Target, a bacterial HigA-family addiction module antidote protein: MPRLRTHPGEVLAEEFMKPLELSARALGEALGVPGNRLTDIIRQRRDVSADTAIRLGRYFGTDPRFWLNLQAAYDLSQAENAHDYSVLPTRDNRAA

Starting design, an 84-residue minibinder: SEEEEDKEFKRLLNEMSREEAIEFLRFIKEKEPELVELLMKNKEFVAVLEGKSSASEATVKKFIRILSYLDPDEILELLREFKQ

Structure prediction before any mutation:
């Protein structure tokens, strides 16, 4: 089983919001995003989009790619845990 | 196993003093600078690397956890090397 990667919502809640005692409601208002966007991300029911990543990056002073890379790692880990992709052969690439 | 590796990471990180954690961040940057690339825009992180920050042990260790979320296998291997 491949490593299950951490959902970006958990990272947001535990490493950014909790140390600042920042609620999902307060953060959503600060970012100017619709009511349940952040709560759904924190509850791991919603992906971090490029729009959300940019807003988080501006607010917390992080590169937006930090959030997008976490999302991609999570998505790949979820897919690899749900299916066995090793049955798909690699195209023969001996012509260097 | 994944569970055993997570326990090892947490134990090794917990054992670090603030100063050891800063030295580990510098070690990561020296050995594999691409791993810290996304944090180089964060002014507090850069100040920690440069020895110009009064960041708490908790804050320094947060940066290490953040890097591990991005690259858990690579960070664990570097941590093992640092602690040898």
């Amino acid at each position: 089983m491949p490593r299950l990667r951490t959902h970006p919502g958990e990272v947001l809640a535990e490493e950014f919001m909790k140390p600042l005692e920042l609620s999902a409601r307060a953060l959503g208002e600060a970012l100017g995003v619709p009511g349940n966007r952040l709560t759904d991300i924190i509850r791991q029911r919603r992906d971090v989009s490029a729009d959300t990543a940019i807003r988080l990056g501006r607010y917390f002073g992080t590169d937006p790619r930090f959030w997008l890379n976490l999302q991609a790692a999570y998505d790949l880990s979820q897919a690899e845990n749900a299916h066995d992709y090793s049955v798909l052969p690699t195209r023969d690439n001996r012509a260097a | 196993s994944e569970e055993e590796e997570d326990k090892e990471f947490k134990r090794l990180l917990n054992e670090m003093s603030r100063e050891e954690a800063i030295e580990f961040l510098r070690f990561i940057k020296e050995k594999e600078p691409e791993l810290v690339e996304l944090l180089m825009k964060n002014k507090e992180f850069v100040a920690v690397l440069e020895g110009k920050s009064s960041a708490s042990e908790a804050t320094v260790k947060k940066f290490i956890r953040i890097l591990s979320y991005l690259d858990p296998d690579e960070i664990l291997e570097l941590l093992r090397e640092f602690k040898q």

The site comprised target helix residues, including Val11, Glu15, Phe16, Phe66 and Leu70, and the target loop segments Arg3–Thr6 and Gly61–Asp63. All structures and binding outcomes were computed, and none was measured. Below, residues belong to the binder unless marked as the target's, and the baseline is the best design at that point.

## Step 1: positions 38 and 62

When Leu38→Val and Lys62→Arg were introduced, the predicted complex was tighter. In helix 3, Val38 kept leucine's packing against target Asp63, Arg65 and Phe66 and added a backbone hydrogen bond with that aspartate. In helix 5, Arg62 still lay against target Glu15, but also hydrogen-bonded to its backbone and reached target Pro19. The two contributions were not separated, and both substitutions were carried forward.

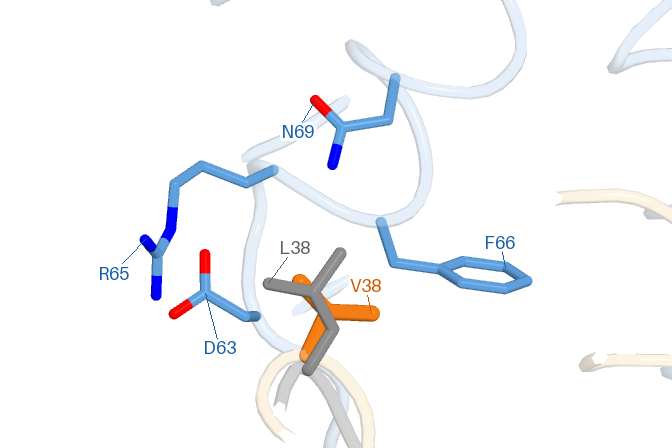
Leu38→Val beside target Asp63, Arg65, Phe66 and Asn69, with the old side chain gray, the new one orange and target residues blue. In every panel, a dashed line is a polar contact in that particular model; some don't hold up in repeat predictions, and the text doesn't count them.

## Step 2: positions 2 and 69

Once Glu2→Tyr and Tyr69→Met were introduced, the modelled interaction weakened sharply. Tyr2 in helix 1 retained contact with target Arg3 and added target Pro2. Met69 in helix 5 still covered target Thr6 and Val11, but lost tyrosine's hydrogen bonds to target Glu15 and Arg5, plausibly the greater cost. Neither substitution was kept.

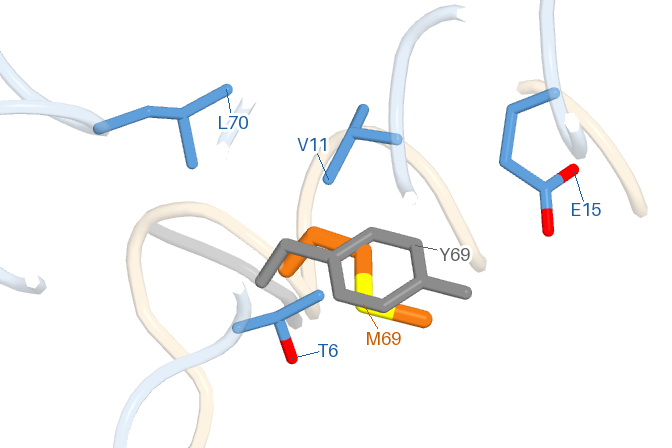
Tyr69→Met beside target Thr6, Val11, Glu15 and Leu70.

## Step 3: position 38

Val38→Tyr yielded a tighter predicted binder. Tyrosine preserved valine's contacts and added a hydrogen bond to target Asn69, while Lys41 and Asn42 settled against target Gly61. These gains apparently outweighed a lost salt bridge between Glu37 and target Arg65. Tyr38 entered the baseline.

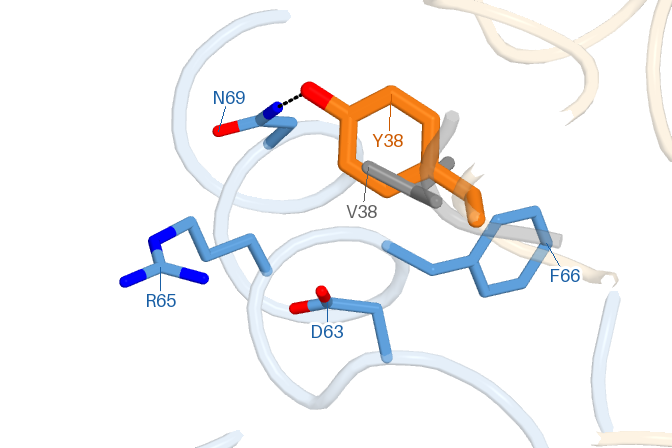
Val38→Tyr beside target Asp63, Arg65, Phe66 and Asn69.

## Step 4: positions 65 and 70

Arg65→His with Leu70→Trp amounted to a large downgrade in predicted binding. In helix 5, His65 only grazed target Glu15, where arginine had formed a salt bridge. Trp70 met target Asn69 instead of target Phe66 and Leu70, suggesting that it was too bulky for leucine's place. Either loss could have dominated, and the pair was discarded.

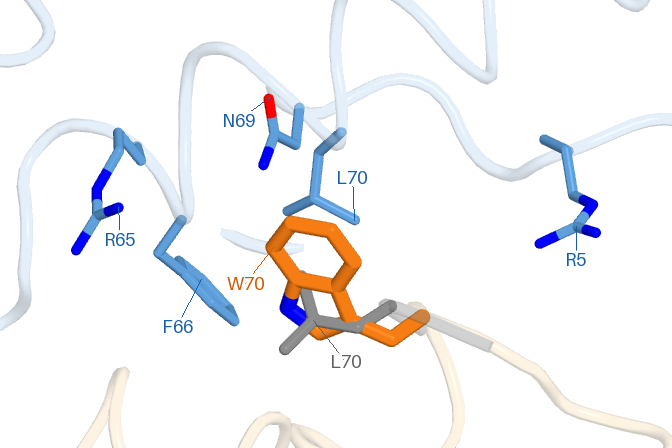
Leu70→Trp beside target Arg5, Phe66, Asn69 and Leu70.

## Step 5: positions 6 and 38

The complex bearing Asp6→Trp and Tyr38→Asn was predicted to be looser than the baseline. Trp6 gave up a salt bridge to target Arg3. The smaller, polar Asn38 kept the backbone hydrogen bond and contact with target Phe66, but lost packing against target Asp63 and Arg65 and the bond to target Asn69. The baseline stood.

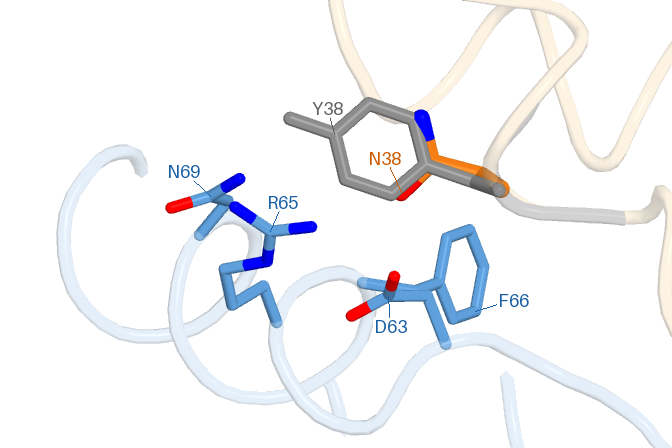
Tyr38→Asn beside target Asp63, Arg65, Phe66 and Asn69.

## Step 6: positions 5 and 6

When Glu5→Asp and Asp6→Ser were introduced, predicted binding was essentially no different. Both helix 1 positions lost their salt bridges to target Arg3. Those bridges therefore seemed to contribute little, perhaps because Asp73 also paired with that arginine. The substitutions were not adopted.

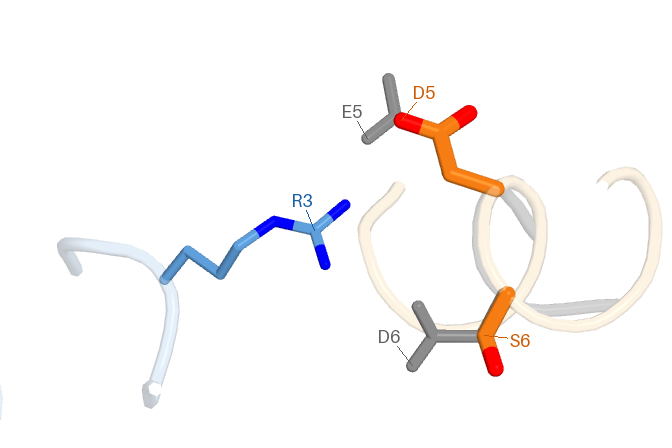
Glu5→Asp and Asp6→Ser beside target Arg3.

## Step 7: position 62

Once Arg62→Met was introduced, the computed interaction weakened greatly. Methionine still rested against target Glu15 but could not donate a hydrogen bond to its backbone, and contact with target Pro19 disappeared. Arginine's charged, hydrogen-bonding tip thus appeared important, and it was retained.

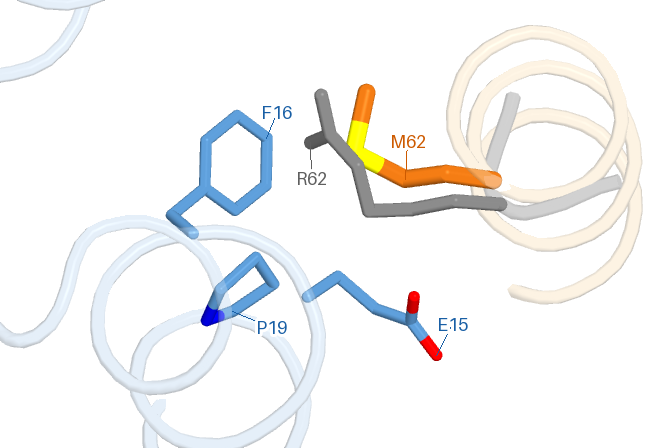
Arg62→Met beside target Glu15, Phe16 and Pro19.

## Step 8: positions 6 and 65

Asp6→Glu and Arg65→His, applied together, yielded a looser predicted binder. Their respective salt bridges to target Arg3 and Glu15 gave way to marginal contact. Because the Asp6 bridge had seemed dispensable in step 6, losing Arg65 was the likelier cause. The pair was dropped.

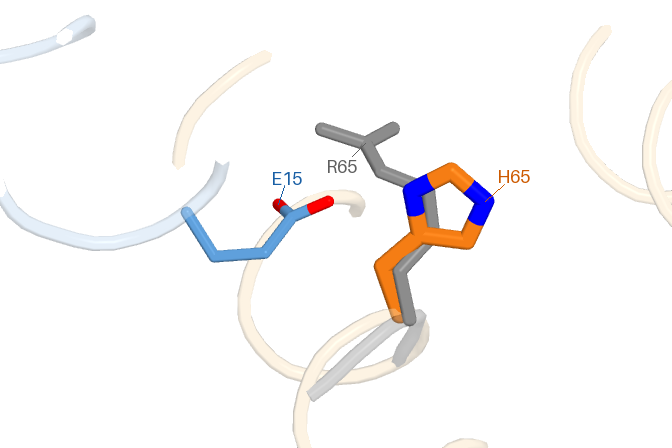
Arg65→His beside target Glu15.

## Step 9: positions 69 and 70

Tyr69→His with Leu70→Lys was a severe downgrade in modelled binding. His69 hydrogen-bonded to target Thr6 and Glu15, but both positions lost their backbone hydrogen bonds to target Arg5. Lys70 also left target Leu70 and placed a charged residue against the nonpolar target Phe66, probably a poor match. Neither was kept.

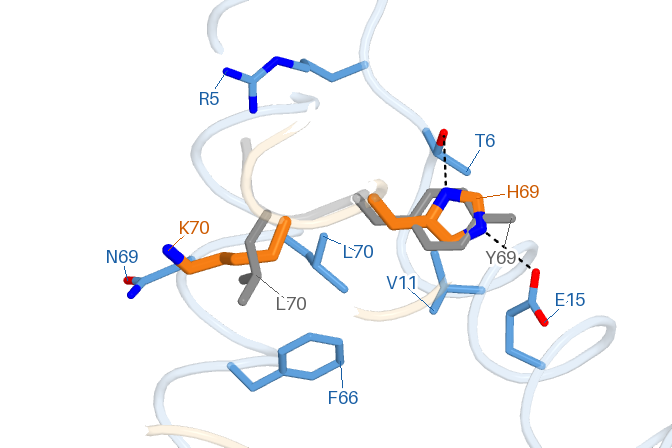
Tyr69→His and Leu70→Lys beside target Arg5, Thr6, Glu15, Phe66 and Leu70.

## Step 10: position 41

The complex bearing Lys41→Leu was expected to be looser than the baseline. This loop lysine had rested against target Gly61, which leucine scarcely reached. So small a contact change explained little, although removing a positive charge near target Asp63 may have mattered. Lys41 stayed.

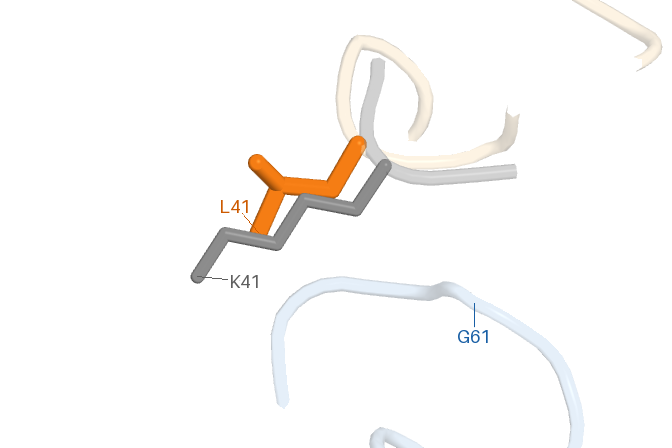
Lys41→Leu beside target Gly61.

## Step 11: position 66

When Ile66→Glu was introduced, the predicted complex was much weaker. Isoleucine in helix 5 had nestled against target Glu15, Phe16 and Phe66, whereas glutamate could not be placed reliably. A carboxylate would presumably be unfavorable between two aromatic rings and another acid. The substitution was rejected.

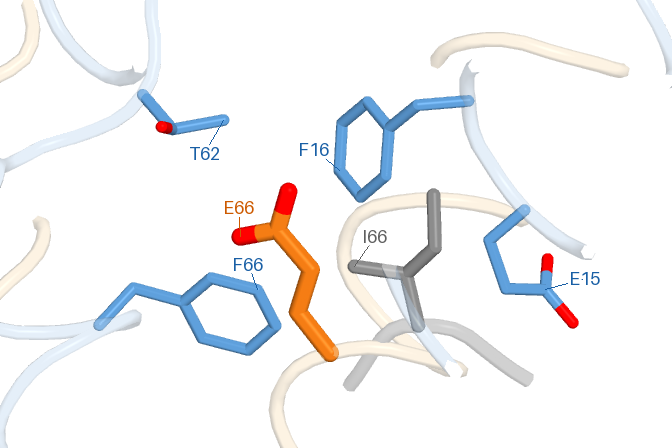
Ile66→Glu beside target Glu15, Phe16, Thr62 and Phe66.

## Step 12: position 69

Once Tyr69→Arg was introduced, the modelled interaction weakened steeply. Arginine formed salt bridges with target Glu10 and Glu15 and still touched target Val11, but lost the ring's packing against target Thr6 and Glu15. Charge pairing apparently could not replace that fit, and Tyr69 remained.

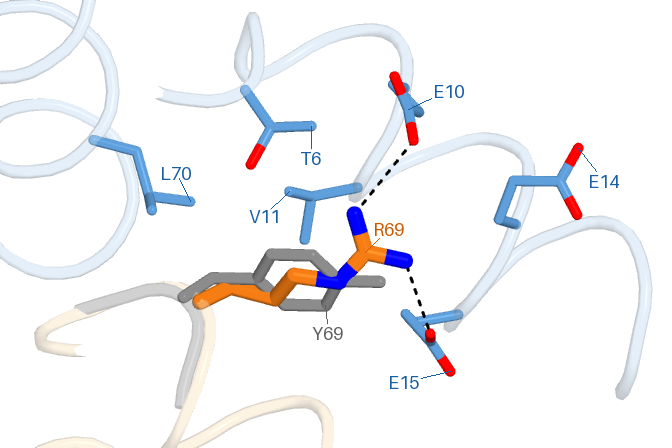
Tyr69→Arg beside target Thr6, Glu10, Val11 and Glu15.

## Step 13: positions 42 and 72

Asn42→Tyr and Pro72→Asp yielded a far looser predicted binder. In the loop, Tyr42 lost asparagine's hydrogen bond to the backbone of target Phe60. In helix 6, Asp72 exchanged proline's packing against target Arg3 and Arg5 for a salt bridge to the former. Nearby Leu70 also lost its backbone bond to target Arg5. The cost could not be assigned to either substitution, and both were dropped.

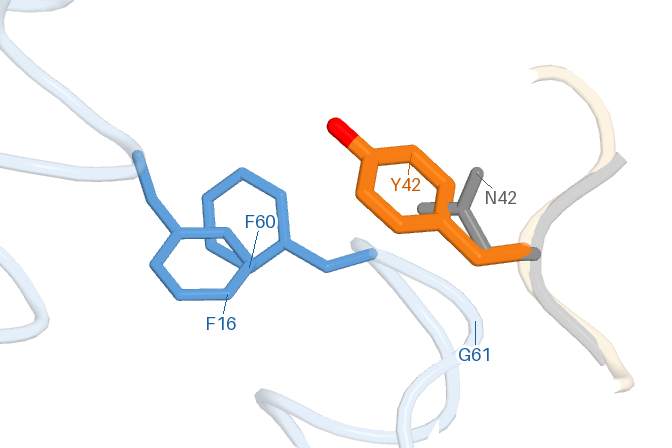
Asn42→Tyr beside target Phe16, Phe60 and Gly61.

## Step 14: positions 65 and 69

Arg65→Asp with Tyr69→Phe was a downgrade in computed binding. Asp65 put a negative charge near target Glu15 in place of a salt bridge. Phe69 preserved the ring's packing but lacked the hydroxyl that had bonded to the same glutamate. The penalty was milder than in other steps replacing Tyr69, consistent with a useful role for its six-membered ring. The baseline was unchanged.

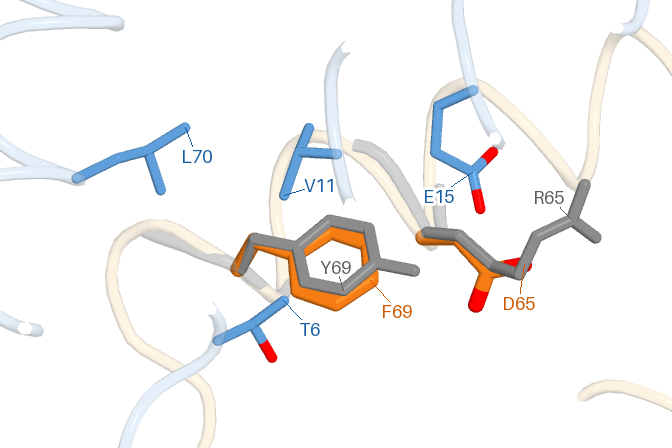
Arg65→Asp and Tyr69→Phe beside target Thr6, Val11, Glu15 and Leu70.

## Step 15: position 66

The complex bearing Ile66→Leu was predicted to be about as tight as the baseline. Leucine met target Glu15, Phe16 and Phe66 just as isoleucine had, while other contacts shifted and Leu39 reached target Phe66. Either aliphatic shape seemed acceptable, and the baseline kept Ile66.

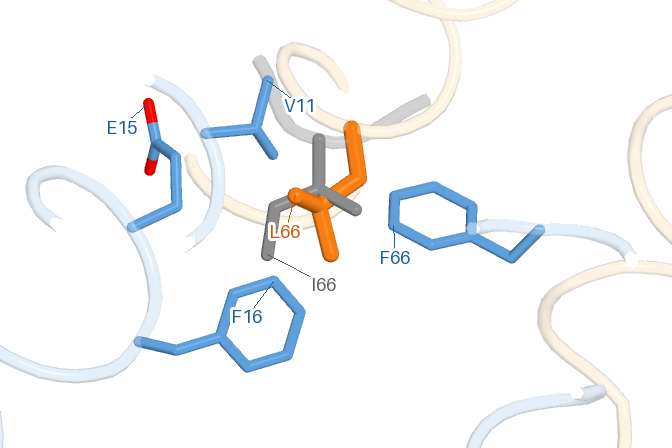
Ile66→Leu beside target Val11, Glu15, Phe16 and Phe66.

## Step 16: positions 38 and 66

When Tyr38→Leu and Ile66→Leu were introduced together, the predicted complex was tighter. Both leucines maintained their predecessors' packing, although the hydrogen bond to target Asn69 was lost. Leu39 gained contact with target Phe66 and Asn42 gained a hydrogen bond to the backbone of target Gly61, while Arg62 left target Pro19. Since Leu66 alone had been neutral, the gain pointed to Leu38, at least in combination with it. Both were carried forward.

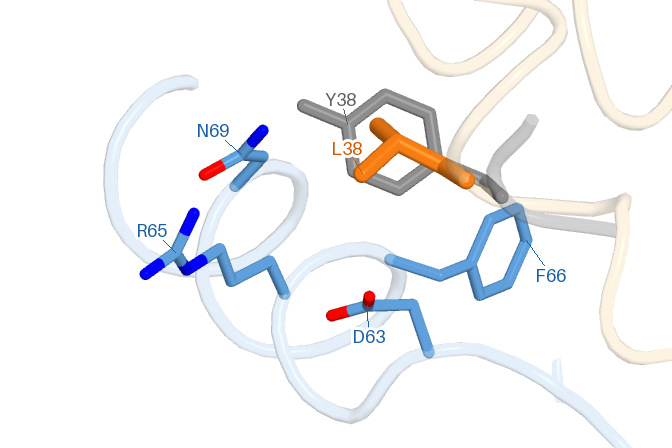
Tyr38→Leu beside target Asp63, Arg65, Phe66 and Asn69.

## Step 17: positions 6 and 70

Once Asp6→Glu and Leu70→Asn were introduced, the computed interaction weakened greatly. Glu6 lost the bridge to target Arg3, a loss tolerated in step 6. Asn70 kept leucine's partners, so contacts alone did not explain the result. Burying a polar amide against target Phe66 and Leu70 was a plausible cause. Neither substitution was kept.

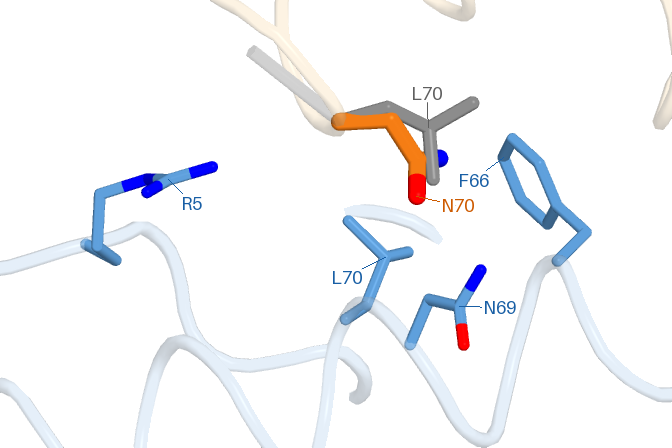
Leu70→Asn beside target Arg5, Phe66, Asn69 and Leu70.

## Resulting design and target preferences

The best design overall came from step 16: SEEEEDKEFKRLLNEMSREEAIEFLRFIKEKEPELVELLMKNKEFVAVLEGKSSASEATVKRFIRLLSYLDPDEILELLREFKQ

It differed from the start only by Lys62→Arg and Ile66→Leu, position 38 having returned to leucine. Its predicted binding was far better than the start's, and its interface was modelled with confidence.

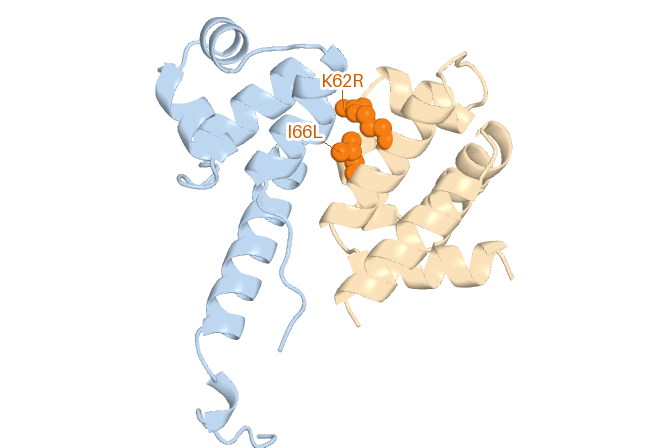
The whole final complex, with the target pale blue, the binder pale orange and the changed side chains, Arg62 and Leu66, as orange spheres.

The predictions favored a hydrophobic cluster around target Phe66, with leucine at 38 and 70 and leucine or isoleucine at 66. They also favored surrounding target Glu15 with Arg62 for its backbone, Arg65 for its charge and Tyr69 for ring packing and a hydrogen bond. Lys41, and less certainly Asn42 and Pro72, suited the target loops, whereas the salt bridges from positions 5 and 6 appeared dispensable.

The predictions disfavored glutamate at 66, methionine at 62, leucine at 41 and arginine at 69. On the evidence of paired substitutions, they also argued against polar, charged or oversized side chains at 70, asparagine at 38, and histidine or aspartate at 65. New salt bridges did not compensate in the models where they came at the expense of close packing.